The starting design was a helical minibinder of 75 residues, which laid its first two helices against a DUF4142 domain-containing protein from Pseudomonadaceae. Every structure and binding outcome here came from computation rather than measurement.

Target sequence: MMGIYKAFVASILLAVFGSLYAADTMEADDFVDEASAKGIAEIESGKLALEKSTSSDIKAFAQQMVDEHTATNERLAQIARSKNLEVADEAELMSKAKKWILQLREGESFDEAYAKNQVASHENTVQLYRRAAQDLEDPELKAFAGKTLPVLEHHWEEARQLAASHGKRD

Starting binder: EELTEEQKKIVATLIKIAKEEKDEEKRDAILDALEEFIENGKDALEPLKKAVEKMSPKPRAIAEIVLLQLEANLQ

Structure prediction before any mutation:
Amino acid sequence: MMGIYKAFVASILLAVFGSLYAADTMEADDFVDEASAKGIAEIESGKLALEKSTSSDIKAFAQQMVDEHTATNERLAQIARSKNLEVADEAELMSKAKKWILQLREGESFDEAYAKNQVASHENTVQLYRRAAQDLEDPELKAFAGKTLPVLEHHWEEARQLAASHGKRD
Amino acid sequence: EELTEEQKKIVATLIKIAKEEKDEEKRDAILDALEEFIENGKDALEPLKKAVEKMSPKPRAIAEIVLLQLEANLQ
């Protein structure tokens, strides 16, 4: 009786532990693809904001996003190339959908939506990079993620401040 | 994340139909509802349906057909 109970408990614990252990890994190619696609989305959205917004703080933030995500994607591409990994060549479909919505907005409706999108997109990117800095097996990509993460956290905080300045109507 | 790839394509189609709405107030209402749906999924379906109902007749007719497809896909 005691031996059957111990075997049953051990089987349950192994299943739970195995599930948790599997959830703690991240593949290099998945990170490269997702991170580069998110960077493309930020660059494209920033260029649209530079084109459509007349608000100086929106344009300053958008220029920073274009410049810094371009540089980040270039560094990521260099690492990816050395490892024979492919970067994305386009943004994710839902990021494109949000950009299409932005293209149809004008004035403060545009600025509010852009700032709100930046909060959400940077939250997701920070979460991706936090996981990568912790869970990636590839040491070079892991170090890249850890080095980039503080920059992305700063972007996220700036996005929240931008949204607070523009987002009160709805 | 919560939306499947097919659902994302249907949402993209609704955005393109929203472009055909020439009344800016009605267009902004559809765009707001679509943005909430992108973020919240099926929990934001009812506001989206209401915004479509208020569209101008021509884009509304097309949007209602596409919305039925989205609704069926959501279960």
């Amino acid at each position: 009786m005691m031996g059957i109970y111990k075997a049953f408990v051990a089987s349950i614990l192994l299943a739970v532990f195995g599930s948790l252990y599997a959830a703690d890994t991240m593949e290099a190619d998945d990170f490269v693809d997702e991170a580069s696609a998110k960077g493309i989305a930020e660059i494209e959205s920033g260029k649209l904001a530079l084109e459509k917004s007349t608000s100086s703080d929106i344009k300053a933030f958008a220029q920073q996003m274009v410049d810094e995500h371009t540089a980040t994607n270039e560094r990521l591409a260099q690492i990816a190339r050395s490892k024979n990994l492919e970067v994305a060549d386009e943004a994710e479909l839902m990021s494109k959908a949000k950009k299409w919505i932005l293209q149809l907005r004008e004035g403060e409706s545009f600025d509010e939506a852009y700032a709100k999108n930046q909060v959400a997109s940077h939250e997701n990117t920070v979460q991706l990079y936090r996981r990568a800095a912790q869970d990636l097996e590839d040491p070079e990509l892991k170090a890249f993620a850890g080095k980039t993460l503080p920059v992305l956290e700063h972007h996220w905080e700036e996005a929240r401040q931008l949204a607070a300045s523009h987002g009160k109507r709805d | 994340e919560e939306l499947t790839e097919e659902q994302k394509k249907i949402v993209a189609t609704l955005i393109k139909i929203a472009k055909e709405e020439k009344d800016e107030e009605k267009r902004d209402a559809i765009l707001d509802a679509l943005e909430e749906f992108i973020e919240n999924g099926k929990d934001a379906l009812e506001p989206l349906k209401k915004a479509v109902e208020k569209m101008s007749p021509k884009p509304r007719a097309i949007a209602e057909i596409v919305l039925l497809q989205l609704e069926a896909n959501l279960q």

Binder helix 1 followed a largely hydrophobic strip of the target, with K8 against L93 and M94, A12 and K16 against W100, I15 among A97, W100 and I101, and K19 against L104. On helix 2, L31 met the target's I101, L104 and R105, while I38 covered M94 and K98. Acidic side chains supplied salt bridges: D28, D32 and E35 to R105, E36 to K116, and E39 to K98. Throughout, residues numbered above 75 are the target's and the rest are the binder's.

## Variant 1: E35D/A51G

Against the starting design, E35D/A51G won on predicted binding by a wide margin and became the parent sequence. E35 had rested on I101 and paired with R105. The shorter aspartate kept both contacts and also bridged to K98, while V11 settled against M94. Position 51, on helix 3, lay outside the interface, so D35 was the likelier cause, although neither mutation was tested alone.

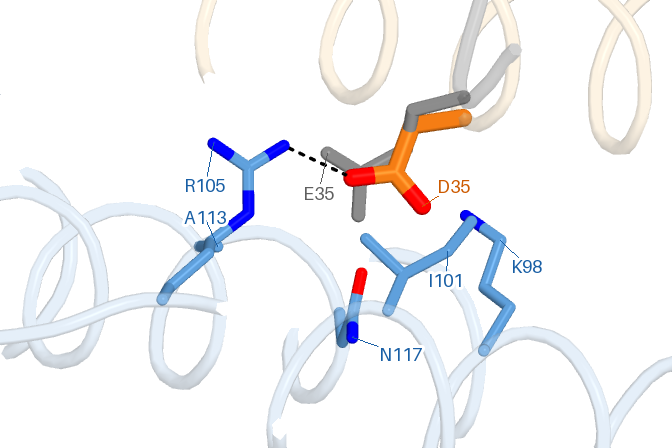
E35D, with the old side chain in gray, the new one in orange and target residues, including K98, I101 and R105, in blue. Dashes in these pictures mark polar contacts in a single prediction; the text follows the consensus of the predictions, so the two can differ.

## Variant 2: K9Q

The K9Q mutation left predicted affinity about the same and was not kept. Glutamine rested against L93, which the lysine had only grazed, but this contact at the edge of helix 1 apparently added little.

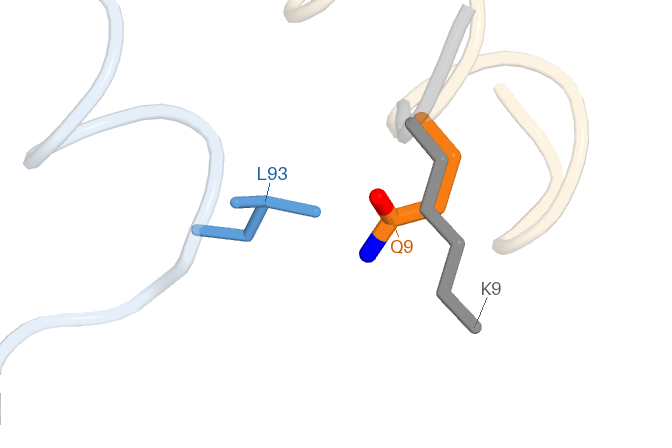
K9Q beside target L93.

## Variant 3: L31F/D32L

L31F/D32L severely destabilized the modelled complex and was discarded. In the parent, L31 nestled among I101, L104 and R105, and D32 paired with R105. The variant could not be placed reliably, so its contacts were unknown. Leucine cannot form that salt bridge, and the phenyl ring may have been too bulky for its site.

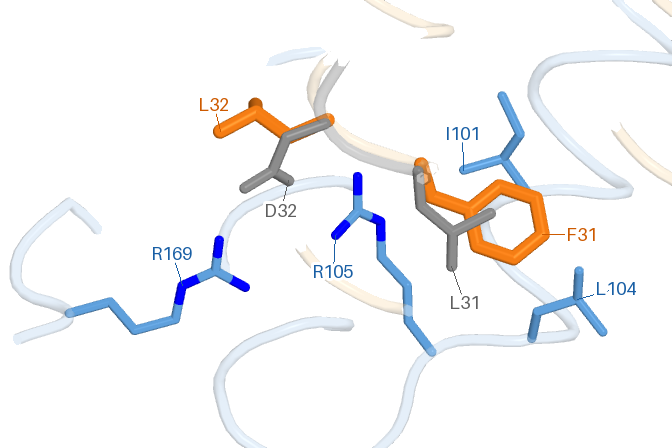
L31F/D32L laid onto the parent's pose, with target I101, L104, R105 and R169.

## Variant 4: N40H

With N40H, the predicted complex seemed about as tightly bound, and the parent stayed. Neither side chain at this helix 2 position made lasting contact with the target.

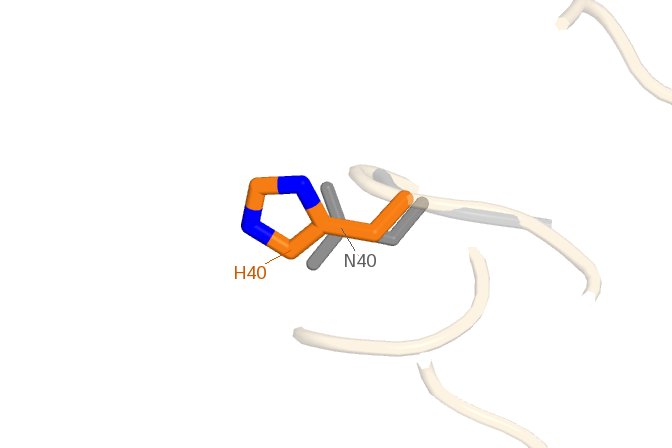
N40H, with no target residue close enough to draw.

## Variant 5: K8Q

Given K8Q, the binder was predicted to bind better, and this became the parent sequence. Glutamine lay against L93 and M94 just as lysine had, so the contacts did not explain the gain. Possibly a neutral amide was easier to accommodate than a positive charge beside these hydrophobic residues.

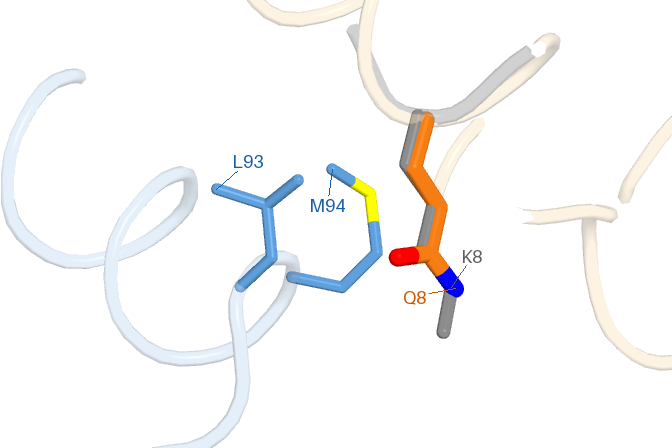
K8Q with target L93 and M94.

## Variant 6: E1Q/K16E/D35E

The E1Q/K16E/D35E variant looked like a far worse binder in the prediction and was dropped. Position 1 stayed clear of the target, and E16 picked up a contact with W100. Restoring glutamate at 35 preserved the contacts with I101 and R105 but lost the K98 bridge, and V11 left M94. This reversal of variant 1 strengthened the case for aspartate, though the other mutations may have contributed.

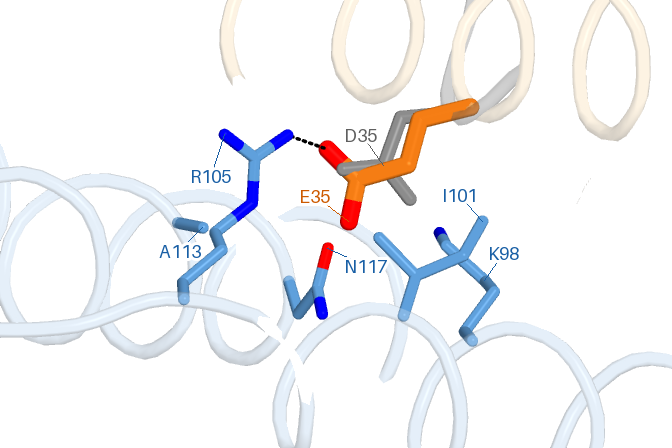
D35E with target residues including K98, I101 and R105.

## Variant 7: R27K/L31S/I38K

Against the parent, R27K/L31S/I38K lost heavily on predicted binding and was rejected. No dependable pose emerged. R27 had only brushed L104, whereas L31 and I38 had covered I101, L104, M94 and neighbouring side chains. A small polar serine would give up much of that packing, and lysine at 38 would bring a positive charge near K98. Either could have accounted for the loss.

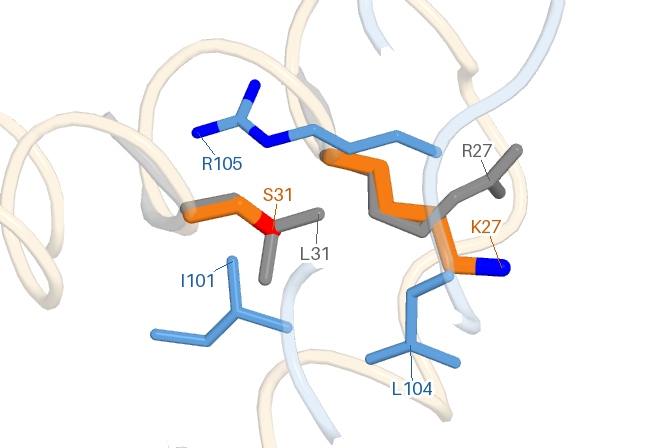
L31S and R27K laid onto the parent's pose, with target I101, L104 and R105.

## Variant 8: L31M/D32Q

The L31M/D32Q mutations badly compromised predicted affinity and were not retained. In this parent, D32 bridged to both R105 and R169, which a neutral glutamine could not do. Methionine kept position 31 hydrophobic but changed its shape. I suspected the missing charge, but with paired mutations and no trustworthy pose, that remained an inference.

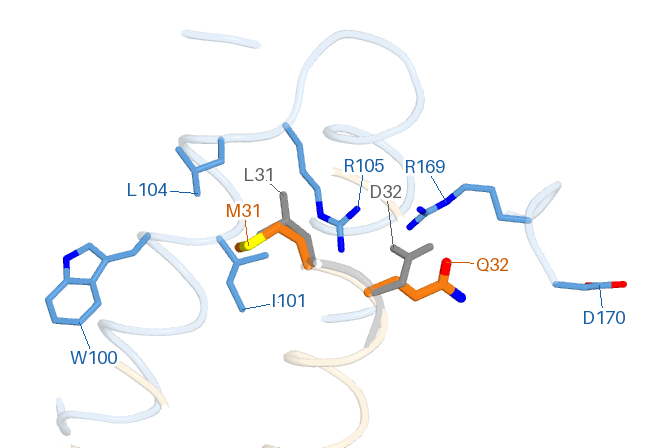
L31M/D32Q laid onto the parent's pose, with target residues including I101, L104, R105 and R169.

## Variant 9: K9Q

K9Q, now alongside Q8, left the stability of the modelled complex essentially unchanged, and the parent stood. This time both lysine and glutamine merely skimmed L93, consistent with a peripheral position.

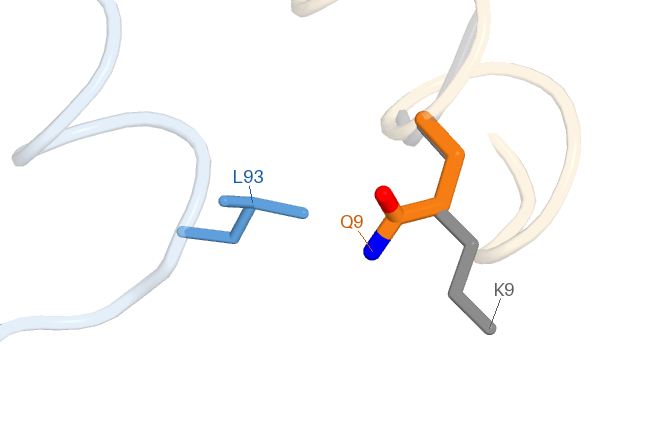
K9Q next to target L93.

## Variant 10: I30V

With I30V, the computed complex seemed about as tight as before, so the mutation was not adopted. Although adjacent to L31, position 30 did not steadily engage the target with either side chain.

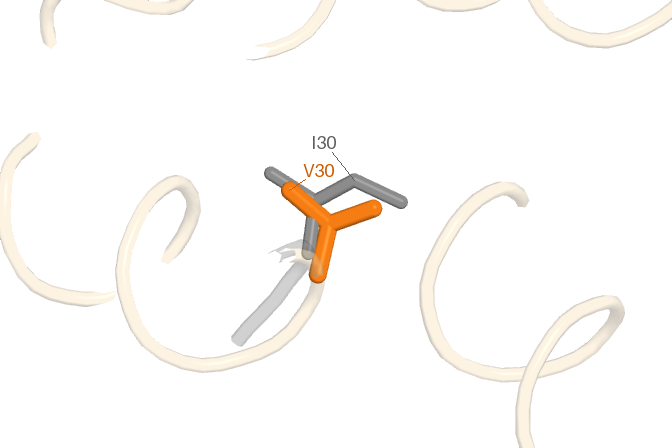
I30V, with no target residue near enough to show.

## Variant 11: K9Q/A12V/I62K

Given K9Q/A12V/I62K, the binder was expected to bind far better, and all three mutations passed into the parent sequence. Alanine at 12 had scarcely reached W100, whereas the branched valine packed against both W100 and L93. Meanwhile Q8 lost contact with L93, and I15 with W100. Q9 remained marginal, and K62 on helix 4 had no target partner. Since K9Q alone had made little difference, better hydrophobic filling by V12 was the natural reading, though I62K could not be excluded.

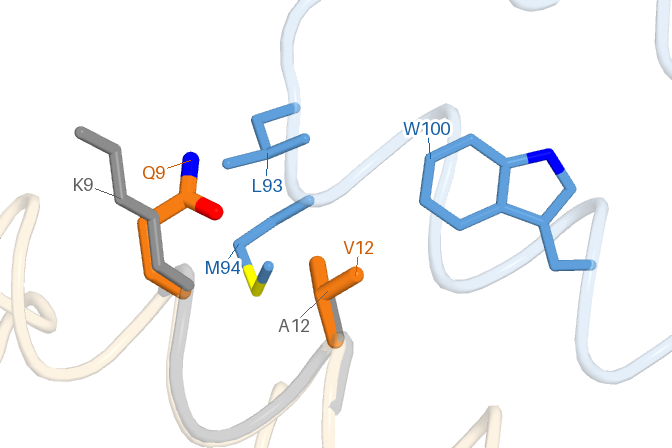
A12V and K9Q with target L93, M94 and W100.

## Variant 12: V12M

The V12M variant looked neither better nor worse in predicted binding, and valine stayed. Methionine reached M94 and A97 as well as L93 and W100, and both I15 and K16 gained contact with W100. The broader footprint brought no evident benefit, perhaps because ordering a flexible side chain offset the extra packing.

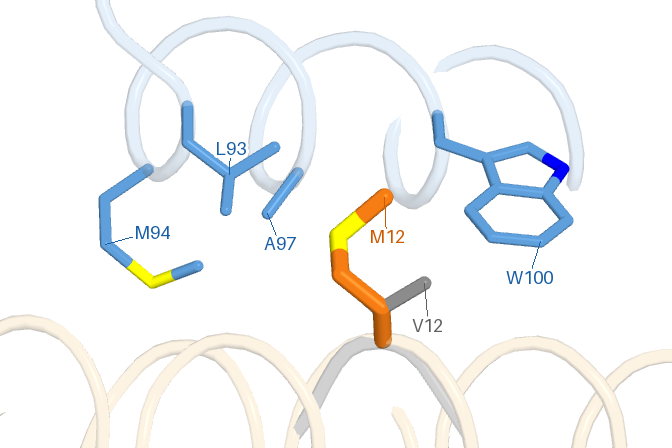
V12M with target L93, M94, A97 and W100, the old binder laid onto the new pose.

## Variant 13: V12W

Against the parent, V12W lost on predicted binding and was set aside. Tryptophan retained L93 and W100 and added K96 and A97. Q8 regained L93 and the L31 backbone hydrogen-bonded to R105, but V11 came away from M94. The large ring may have disturbed the fit of helix 1 despite touching more of the target.

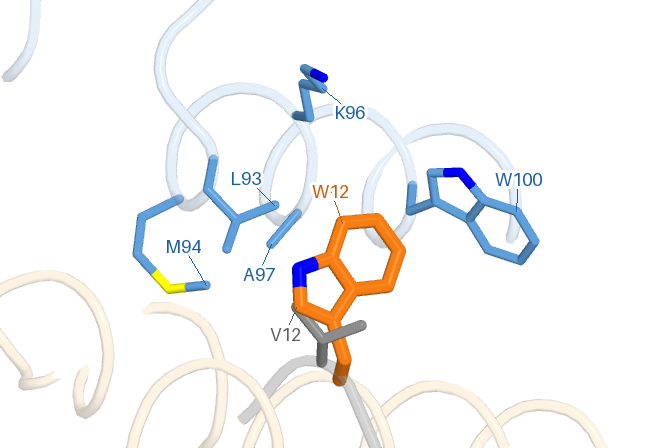
V12W with target L93, M94, K96, A97 and W100.

## Variant 14: T13E/L45I

The T13E/L45I mutations had little effect on predicted affinity and were not carried forward. Neither position, on helices 1 and 3 respectively, held a steady contact with the target before or after.

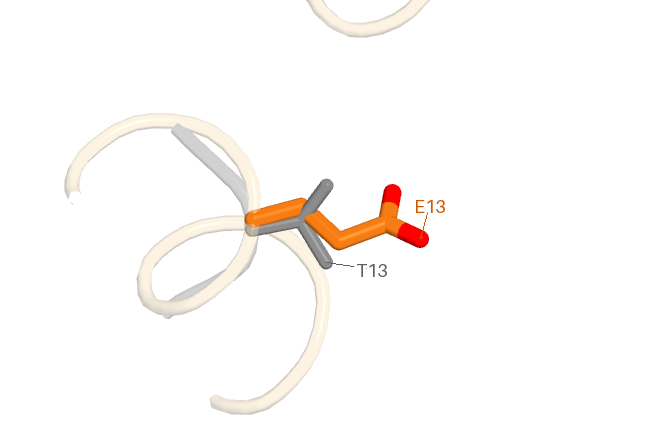
T13E, with no target residue within drawing range.

## Variant 15: K19A/R27I/D32S

K19A/R27I/D32S strongly destabilized the predicted complex, so the parent was retained. Alanine at 19 hardly reached L104, I27 lost the arginine's glancing contact with it, and S32 gave up the R105 bridge. The binder shifted, separating V12 from W100 and D35 from I101 and R105. Weakening the grip around L104 and R105 seemed to unsettle the wider interface, though no single mutation could be blamed.

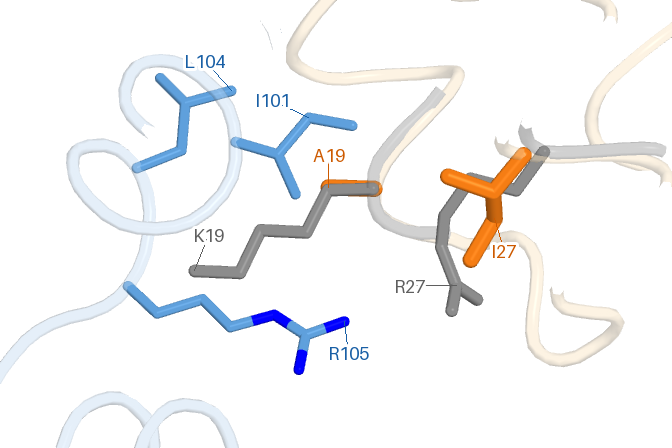
K19A and R27I with target I101, L104 and R105, the old binder laid onto the new pose.

## Variant 16: V11G/K19R/D32E

With V11G/K19R/D32E, the modelled complex seemed much more loosely bound, and the variant was dropped. Arginine at 19 still lay against L104, but glycine removed the packing on M94 and may also have weakened helix 1. E32 kept the negative charge yet only grazed R105, and D28 lost the hydrogen bond it made to S109 in the parent. Side-chain length apparently mattered at 32, although V11G was an equally plausible source of the loss.

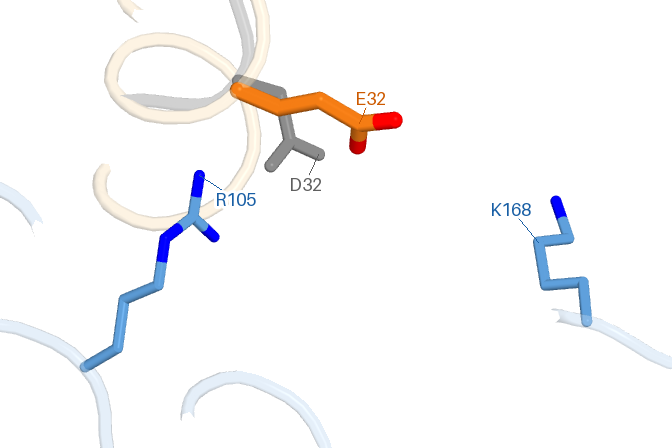
D32E with target R105 and K168.

## Variant 17: Q9L/K19I/D35Y

Given Q9L/K19I/D35Y, the binder was predicted to bind far worse, and the parent stayed. L9 remained at the fringe of L93, and I19 touched W100 as well as L104. Tyrosine at 35 leaned on K98 and hydrogen-bonded to N117, giving up the salt bridges and the I101 contact. L31 also lost R105, while D28 traded its S109 hydrogen bond for packing against R105. The new contacts probably could not replace the charge pairing of D35.

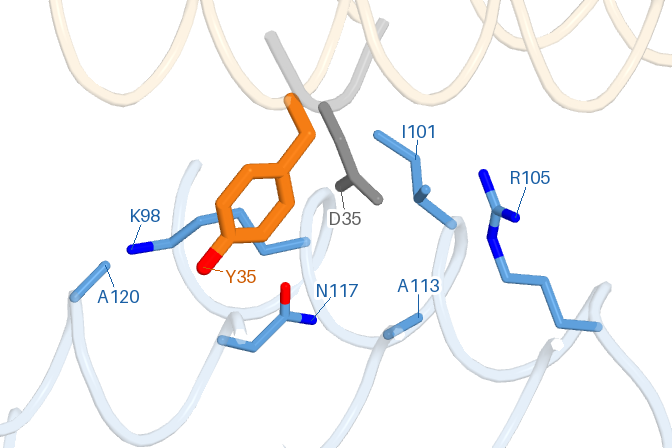
D35Y with target residues including K98, I101, R105 and N117.

## Variant 18: I15K/E24D/D32E

The I15K/E24D/D32E variant looked like a far weaker binder in the computation and was rejected. It gave no reliable pose to inspect. I15 had sat against A97 and I101, where burying a lysine should be costly, whereas E24 had only brushed E106. D32E may again have disrupted the R105 bridge.

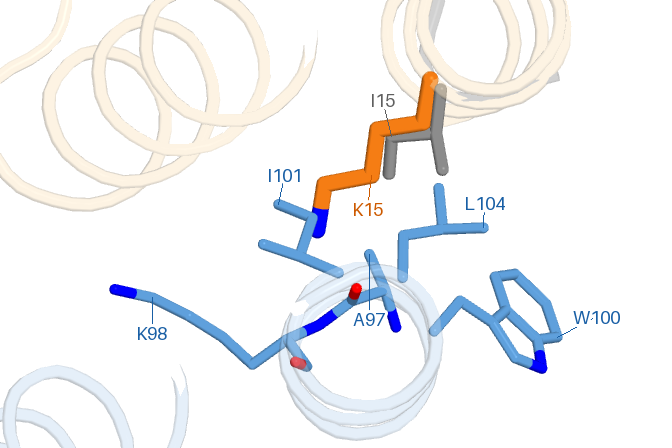
I15K laid onto the parent's pose, with target residues including A97, W100 and I101.

## The best design

Variant 11 was the best overall, with far better predicted binding than the start and a confidently modelled interface. It carried K8Q/K9Q/A12V/E35D/A51G/I62K.

Final binder: EELTEEQQQIVVTLIKIAKEEKDEEKRDAILDALDEFIENGKDALEPLKKGVEKMSPKPRAKAEIVLLQLEANLQ

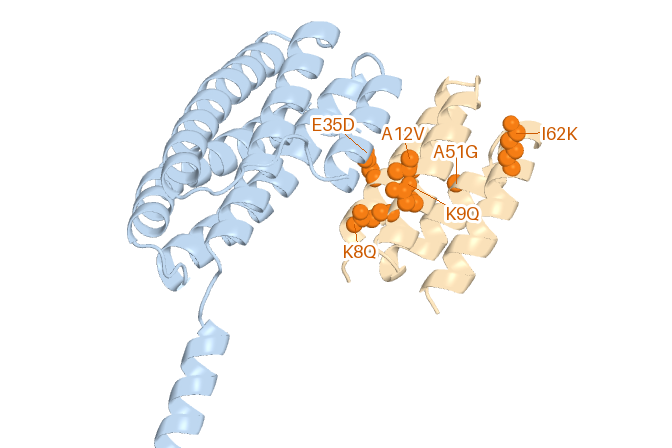
The whole final complex, with the target in pale blue, the binder in pale orange and side chains that differ from the start as orange spheres.

## What this target wants

The predictions favored medium-sized aliphatic side chains along the target's hydrophobic strip: V11 and I38 on M94, V12 against L93 and W100, I15 on A97 and I101, and L31 against I101 and L104, with the stem of K19 also covering L104. At position 12, valine sufficed, methionine was tolerated and tryptophan did worse. At position 8, glutamine was preferred to lysine. K9Q and mutations at the noncontacting positions 13, 30, 40 and 45 made little difference.

Beside that strip, the predictions favored short acidic side chains, with D32 pairing with R105 and D35 bridging K98 and R105. Every variant that replaced either aspartate fared far worse, even with glutamate, as did every variant that replaced V11, I15, L31 or I38. All of those carried several mutations, so the individual roles remained inferred. On that evidence, the changes to avoid were lengthening or neutralizing those aspartates, stripping away hydrophobic packing, and putting charge or a very bulky ring into the middle of the nonpolar interface.